Our target was a SWIM-type domain-containing protein from Nitrosopumilus sp., and our binder was a 69-residue minibinder that laid two helices against it. The structures and the verdicts on binding all came from a structure prediction model's confidence in the interface; nothing was measured in the lab.

The target's sequence: MGNDVEKIQNLINEKKIKKIIFIPSKNEIWEIKSNRNNNIYLIDLKENFCSCKGYYYNFIKKICYHIQAVSIACKHDRYEIEFLKDTELNNYLDNLMDNLMDSNK
The starting binder's sequence: NNLSKERIQQIIDRVAKRIAKLIRRAKKEKEEEEEEEEDEDEFLNEILETIAQMLHMAEFIVRRFLKDQ

A model of the two together, with the target as the first chain:
């Protein structure tokens, strides 16, 4: 937690945390945009889930500072908001995958 | 609120298409550089990590949006 405080502050201050709300279902996804490689990580606060490499390889704890950052951003209403249609879910996934492939070039 | 086999299959197909594209692109890059030892291991790890992240994102989408709650 201590080492991650500065990282969390930077993510919030640099507007790297976004909530996406899908309409009409009102399903929510949280995104964090990485400064390093333009990757986007997905967070689900309800399921305590993150799509980042660290969470994947540290599955024992299932806790990463990205989840903590999203939780803090949510409590303080310090995040960007975007709305998408439920019908755009497939395109949304396509864009995430394509971005990931391009950032690893 | 029900998940359909067809919607899950669509997600699977989209992921498989990207994985195949990633593998094809990686094979082309390896052939052009013709480097084998240390670069090959790091190269493979990057590809596997990208694939794992795609699968992780797909799992998230299925669990959050397509499975019956």
């Amino acid at each position: 937690m201590g080492n991650d405080v500065e990282k969390i502050q930077n993510l919030i201050n640099e507007k790297k945390i976004k909530k996406i709300i899908f309409i009409p279902s009102k399903n929510e996804i949280w995104e964090i945009k990485s400064n390093r490689n333009n990757n986007i990580y997905l967070i689900d606060l309800k399921e305590n889930f993150c799509s980042c490499k660290g969470y994947y390889y540290n599955f024992i704890k299932k806790i990463c500072y990205h989840i903590q950052a999203v939780s803090i951003a949510c409590k303080h209403d310090r995040y960007e908001i975007e709305f998408l249609k439920d019908t755009e879910l497939n395109n949304y996934l396509d864009n995430l995958m394509d971005n990931l492939m391009d950032s690893n070039k | 609120n029900n998940l359909s086999k067809e919607r899950i299959q669509q997600i699977i197909d989209r992921v498989a298409k990207r994985i195949a594209k990633l593998i094809r692109r990686a094979k082309k890059e390896k052939e052009e550089e013709e480097e084998e030892e240390e670069d090959e291991d790091e190269f493979l790890n990057e590809i596997l990590e990208t694939i794992a992240q795609m699968l992780h994102m797909a799992e998230f989408i299925v669990r959050r949006f397509l499975k019956d709650q």

In the starting pose, binder helix 1 ran beside the target's acidic, methionine-bearing helix, where Arg14 and Arg18 formed salt bridges with Asp94 and Asp98. Binder helix 2 covered a greasier area: Met57 and Phe60 met the target's Leu42 and Phe49, while Phe65 sat among Phe22, Asn27, Ile29 and Leu89. This was our first incumbent, and each design below was a set of changes made to the incumbent of the moment.

The first design combined R14E, A52V, Q53R and F60L. The binder's Arg14 had paired with the target's Asp94, Gln53 had rested on Leu100, and Phe60 had filled a patch including Ile29, Leu42 and Phe49. Ala52 had no steady contact. Predicted binding strength for this variant seemed far lower than for the incumbent, which stayed. The model settled on no dependable placement, so there were no new contacts to read. One likely factor was R14E, which set a negative charge facing Asp94.

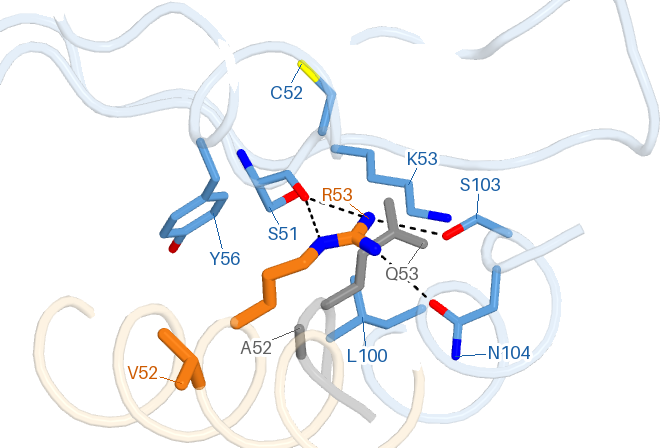
Close-up of Q53R and A52V, old side chains gray and new ones orange, with target residues including Lys53, Tyr56 and Leu100 in blue. Only one of the repeated predictions is pictured each time, with dashes for its possible hydrogen bonds; some don't hold up in repeat predictions, and the text doesn't count them.

Next came R18E, M54Q, F65L and L66S. Arg18 had bridged the target's Asp94 and Asp98, Met54 had sat against Met97 and Met101, and Phe65 had filled its pocket of Phe22, Asn27, Ile29 and Leu89. Leu66 only grazed Leu89. The variant looked like a far worse binder than the incumbent in the model, so we kept the incumbent. Again the pose was unreliable. R18E probably contributed, since it swapped attraction to two aspartates for repulsion.

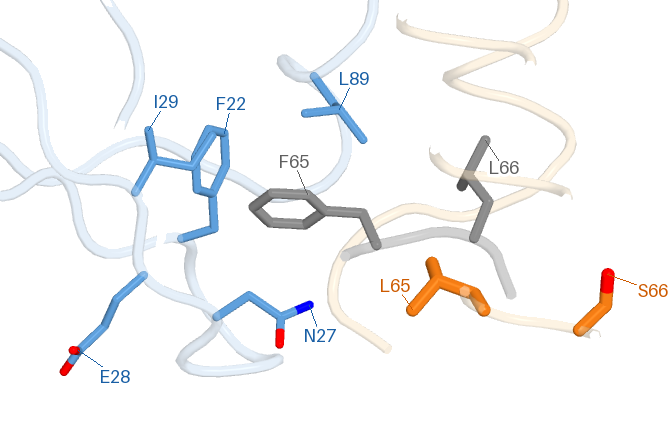
Close-up of F65L and L66S, laid onto the earlier design's pose, with target residues including Phe22, Ile29 and Leu89.

The following design carried R18K, Q53I, E59G and F60H. On the incumbent, Arg18 held those same two aspartates, Gln53 touched only Leu100, Glu59 touched nothing steadily, and Phe60 covered the patch around Phe49. Together, these changes probably improved binding, by the model's estimate, and the design became the incumbent. Lys18 kept its salt bridge with Asp98, His60 hydrogen-bonded to Asp44, and Ile53 now reached Ser51, Lys53 and Tyr56 as well as Leu100. That wider greasy contact may have helped, though nothing separated it from the other changes.

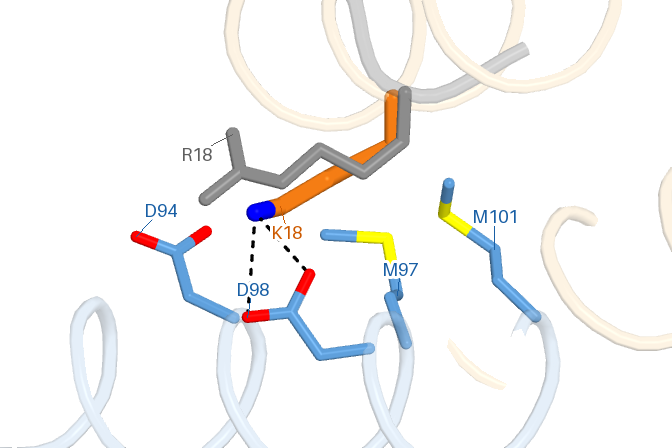
Close-up of R18K with the target's Asp94, Met97, Asp98 and Met101.

On that new incumbent we tried Q10D, R25W and R64K. Gln10 hydrogen-bonded to the target's Asn90. Arg25 lay on Met101 and paired with Asp102. Arg64 paired with Asp44 but sat near Lys46, a like charge. Predicted binding strength for the variant seemed higher than for the incumbent, and it took over. Asp10 kept the bond to Asn90, and Lys64 kept its salt bridge while also touching Ile29. Trp25 gave up its charge pairing and lay against Asn104 and Lys105, where its large aromatic surface may have compensated.

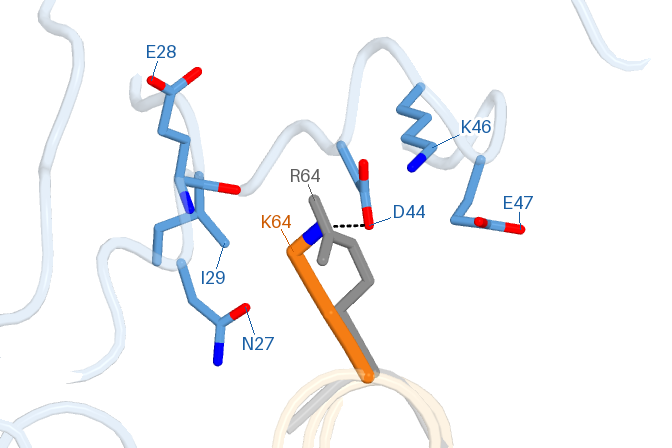
Close-up of R64K with target residues including Ile29, Asp44 and Lys46.

Then came V15L, L22E, M57R and I61M. Val15 touched the target's Met97, and Leu22 brushed Met101 and Asn104. Met57 was buried among Leu42, Leu93, Leu96, Met97 and Leu100, and Ile61 met Leu42, Leu89 and Leu93. The variant looked like a far worse binder than the incumbent in the prediction, and we dropped it. No trustworthy pose emerged. M57R probably hurt, because it pushed a charge into a greasy cluster.

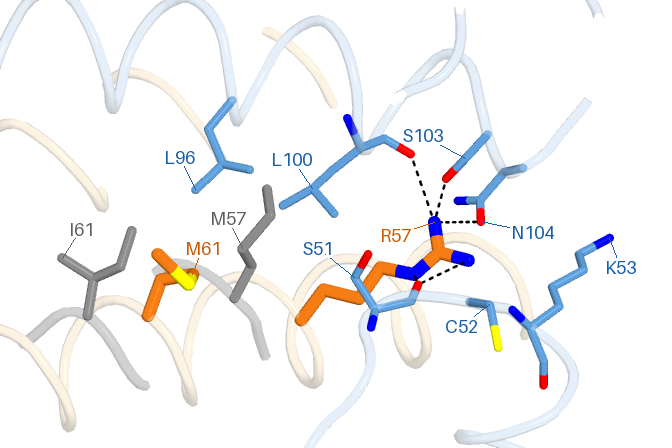
Close-up of M57R and I61M with target residues including Lys53, Leu96 and Leu100.

The next set was K17N, N45D, H60I and I61L. Lys17 and Asn45 had no steady contacts. His60 hydrogen-bonded to the target's Asp44 and lay on Glu47 and Phe49, and Ile61 touched Leu42, Leu89 and Leu93. These changes probably made no difference to predicted binding, so the incumbent stayed. Ile60 lost the hydrogen bond but still covered Asp44 and Phe49, and Leu61 held Leu89 and Leu93. Greasy contact may have offset the lost polar one.

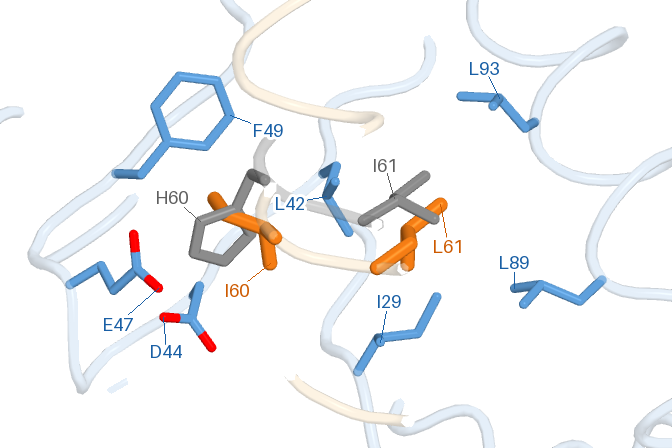
Close-up of H60I and I61L with target residues including Asp44, Phe49 and Leu89.

We then tested L22F, T50V and A52D. Leu22 brushed the target's Met101 and Asn104, Thr50 touched Leu100 and hydrogen-bonded to Asn104, and Ala52 lay on Tyr56. Predicted binding strength for the variant seemed level with the incumbent's, and the incumbent stayed. Phe22 rested on Met101 and Lys105, Val50 swapped its hydrogen bond for greasy contact, and Asp52 gained a hydrogen bond to Tyr56. Trp25 lost Asn104 along the way, so gains and losses may have canceled.

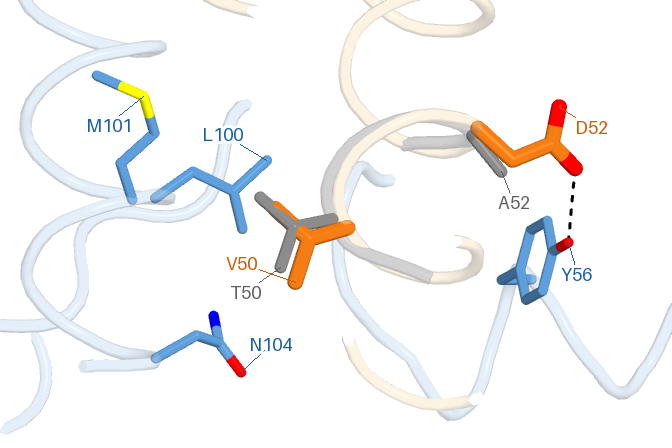
Close-up of T50V and A52D with the target's Tyr56, Leu100, Met101 and Asn104.

Another design joined R7E, W25R, E49D and M54F. Arg7's side chain hydrogen-bonded to the backbone of the target's Asp86, Trp25 covered Asn104 and Lys105, Glu49 bridged Lys53 and bonded to Tyr57, and Met54 sat on Met97 and Met101. The variant looked like a far worse binder than the incumbent, as modeled, and was set aside. Yet Asp49 kept its partners, Phe54 added Leu100, and Arg25 paired with Asp102. Glu7 did lose the Asp86 bond, but the contacts don't explain so large a drop.

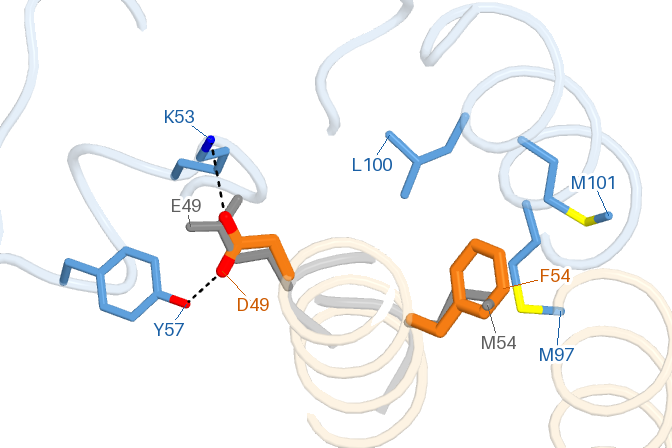
Close-up of E49D and M54F with target residues including Lys53, Tyr57 and Met97.

E49D returned in the next design, now with E46M, H56A and L66S. Glu46 brushed the target's Asn104, Glu49 held Lys53 and Tyr57, His56 touched Phe49, and Leu66 had no steady contact. These changes probably improved binding, according to the model, and the design became the incumbent. Met46 now sat firmly on Asn104, Asp49 kept its salt bridge and hydrogen bond, and Ala56 still met Phe49. Met46's uncharged, greasy side chain may have suited its spot better, but the four changes were never separated.

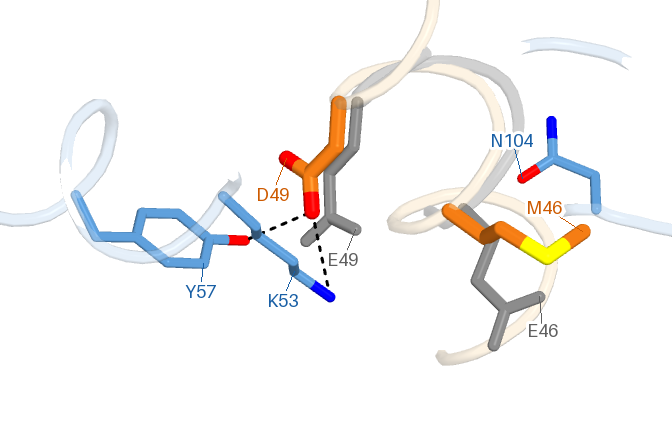
Close-up of E49D and E46M with the target's Lys53, Tyr57 and Asn104.

Against this incumbent we set N1D, R14H and F65L. Asn1 touched nothing steadily, Arg14 paired with the target's Asp94, and Phe65 filled the pocket of Phe22, Asn27, Ile29 and Leu89. Predicted binding strength for the variant seemed far lower than for the incumbent, which stayed. His14 still hydrogen-bonded to Asp94, but Leu65 only skimmed Asn27 and Leu89. Losing the large aromatic ring is a plausible part of the reason.

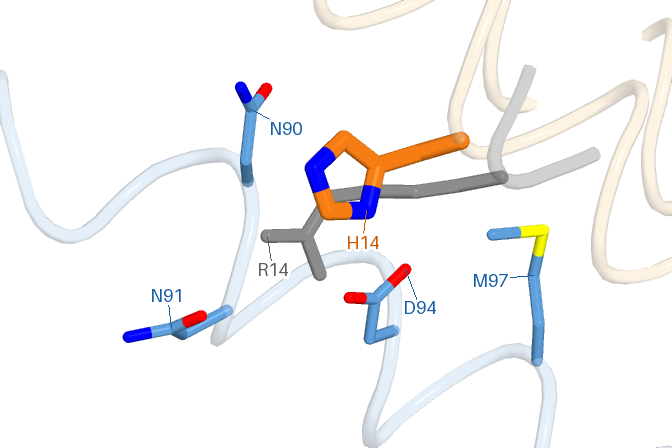
Close-up of R14H with the target's Asn90, Asn91, Asp94 and Met97.

Then we tried K21E, L22Q, M57F and F65P. Lys21 grazed the target's Met101, Leu22 rested on it, Met57 touched Leu42, Phe49, Ser51 and Leu96, and Phe65 held its usual pocket. The variant looked like a far worse binder than the incumbent in the model, and we moved on without it. The pose was not dependable. F65P was a likely contributor, since proline tends to disrupt a helix and also removes the aromatic ring.

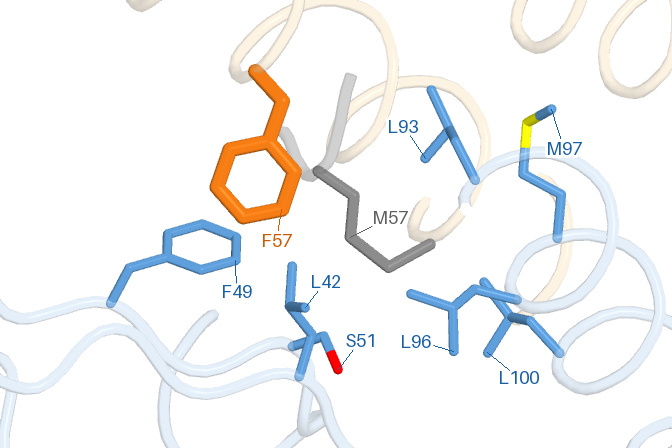
Close-up of M57F, laid onto the earlier design's pose, with target residues including Leu42, Phe49 and Leu96.

The next changes were R7A, K21I, I53V and F65V. Arg7 bonded to the target's Asp86 through its side chain and to Asn90 through its backbone. Lys21 grazed Met101, Ile53 lay on Ser51, Tyr56 and Leu100, and Phe65 was in its pocket. These changes probably impaired predicted binding, and the incumbent held. Val53 kept all three partners and Ile21 gained Met101, but Ala7 lost the Asp86 bond and Val65 merely skimmed Leu89. Valine was probably too small for that pocket.

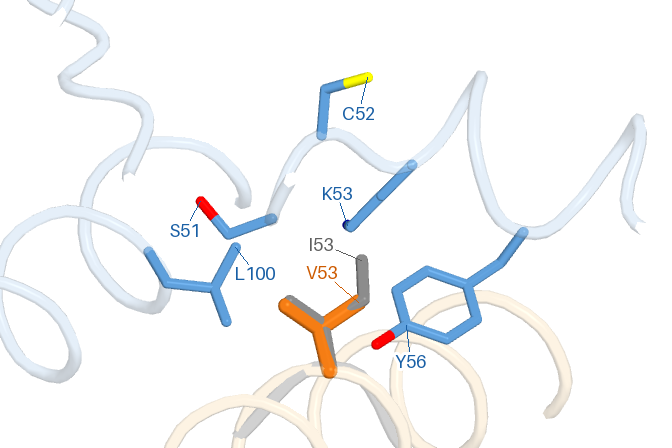
Close-up of I53V with target residues including Ser51, Tyr56 and Leu100.

We followed with L3E, R14K and K18N. Leu3 skimmed the target's Leu89, Arg14 paired with Asp94, and Lys18 paired with both Asp94 and Asp98. Predicted binding strength for the variant seemed lower than for the incumbent, so nothing carried over. Lys14 touched Asp94 without a salt bridge, and Asn18 kept only a hydrogen bond to it. Lys17 and Lys21 picked up salt bridges with the two aspartates, which evidently did not make up the difference. Losing the positive charge at position 18 may have mattered.

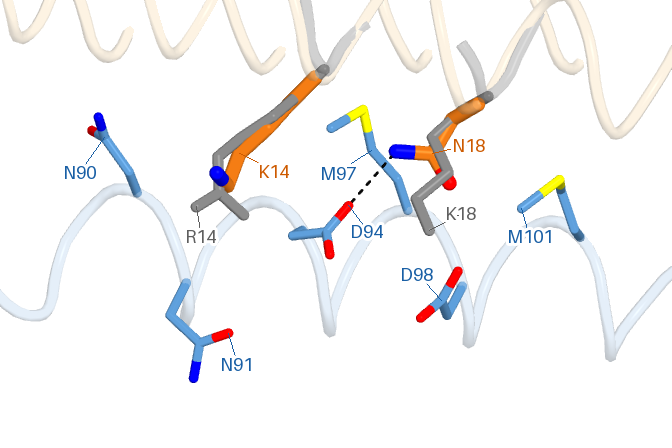
Close-up of K18N and R14K with target residues including Asn90, Asp94 and Asp98.

Another design brought R7Q, L22M, I61V and F65L. Arg7 held the target's Asp86 and Asn90, Leu22 sat on Met101, Ile61 on Leu89, and Phe65 in its pocket. The variant looked like a worse binder than the incumbent, by prediction, and was not kept. Met22 and Val61 held their contacts, and Gln7 kept only the backbone bond to Asn90. Leu65 kept Asn27 and Leu89 but lost Phe22 and Ile29, again suggesting that leucine filled the pocket poorly.

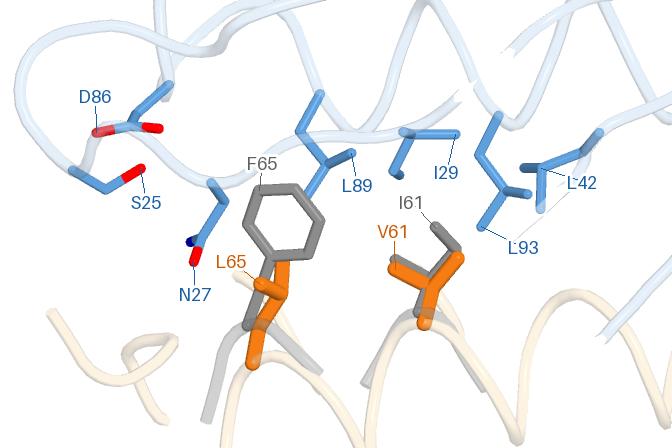
Close-up of F65L and I61V with target residues including Asn27, Ile29 and Leu89.

Next were K21A, M46F, I53L and A58V. Lys21 grazed the target's Met101, Met46 sat on Asn104, Ile53 on Ser51, Tyr56 and Leu100, and Ala58 skimmed Leu93. These changes probably made no difference to predicted binding, and the incumbent remained. Phe46 lost Asn104, while Val58 gained Met97. Leu53 kept Tyr56 and Leu100, perhaps because it matches isoleucine in size and greasiness.

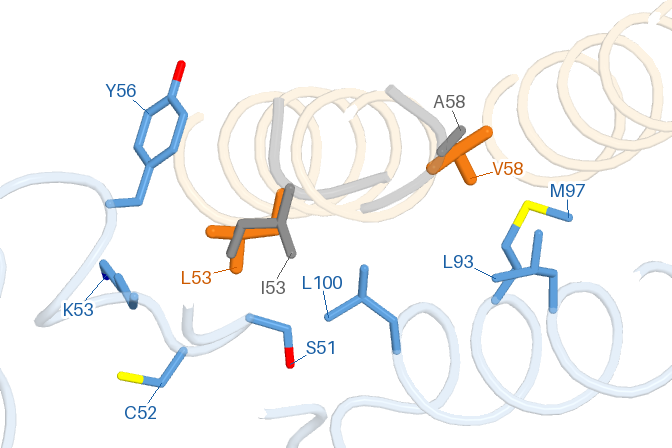
Close-up of I53L and A58V with target residues including Tyr56, Leu93 and Leu100.

We also tried R7E, H60I and I61L. Arg7 held the target's Asp86 and Asn90, His60 bonded to Asp44 and lay on Glu47 and Phe49, and Ile61 touched Leu89. Predicted binding strength for the variant seemed level with the incumbent's, so the incumbent stayed. Glu7 lost both hydrogen bonds, and Ile60 lost the one to Asp44 but kept the surrounding contacts. Leu61 added Ile29 and Leu93, greasy contact that may have balanced the losses.

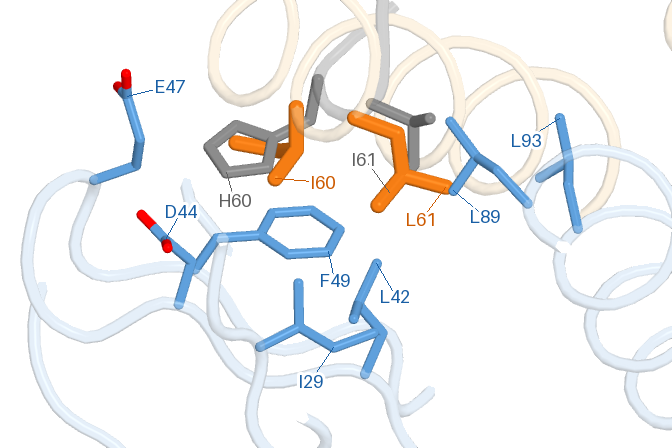
Close-up of H60I and I61L with target residues including Ile29, Asp44 and Phe49.

That left the design with E46M, E49D, H56A and L66S, built on the two earlier improvements, as the best overall. It was predicted to bind far better than the starting design.

The best design's sequence: NNLSKERIQDIIDRVAKKIAKLIRWAKKEKEEEEEEEEDEDEFLNMILDTIAIMLAMAGHIVRKFSKDQ

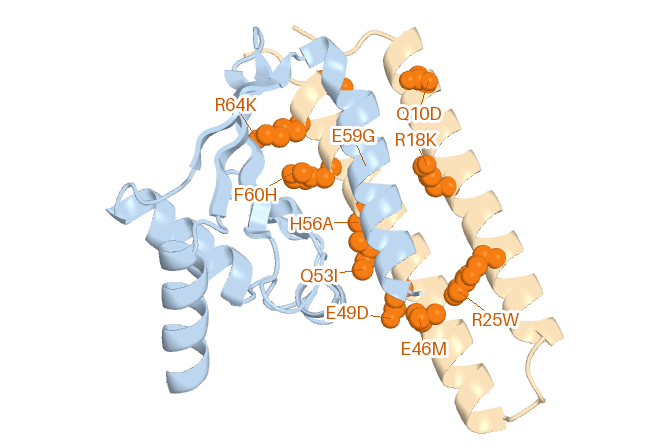
The whole final complex, target in pale blue and binder in pale orange, with side chains that differ from the start as orange spheres.

So what did this target want from a binder? The predictions favored positive charge at binder positions 14 and 18, facing the target's Asp94 and Asp98. Arginine or lysine served at 18, while arginine was the only residue at 14 never linked to a loss. They favored phenylalanine at 65: leucine, valine and proline all appeared only in losing designs, though always with other changes. Position 53 favored a greasy side chain, with isoleucine the safest choice, and position 57 favored methionine over arginine or phenylalanine. Position 60 was more tolerant, accepting histidine or isoleucine. Lysine at 64 suited Asp44, and tryptophan at 25 and methionine at 46 came in with improvements, but neither was tested alone. The clearest things to avoid were negative charge facing the acidic helix, charge in the greasy center, and a shrunken side chain at 65. Because changes came in groups, these remain leanings of the model, and the lab would have to test them.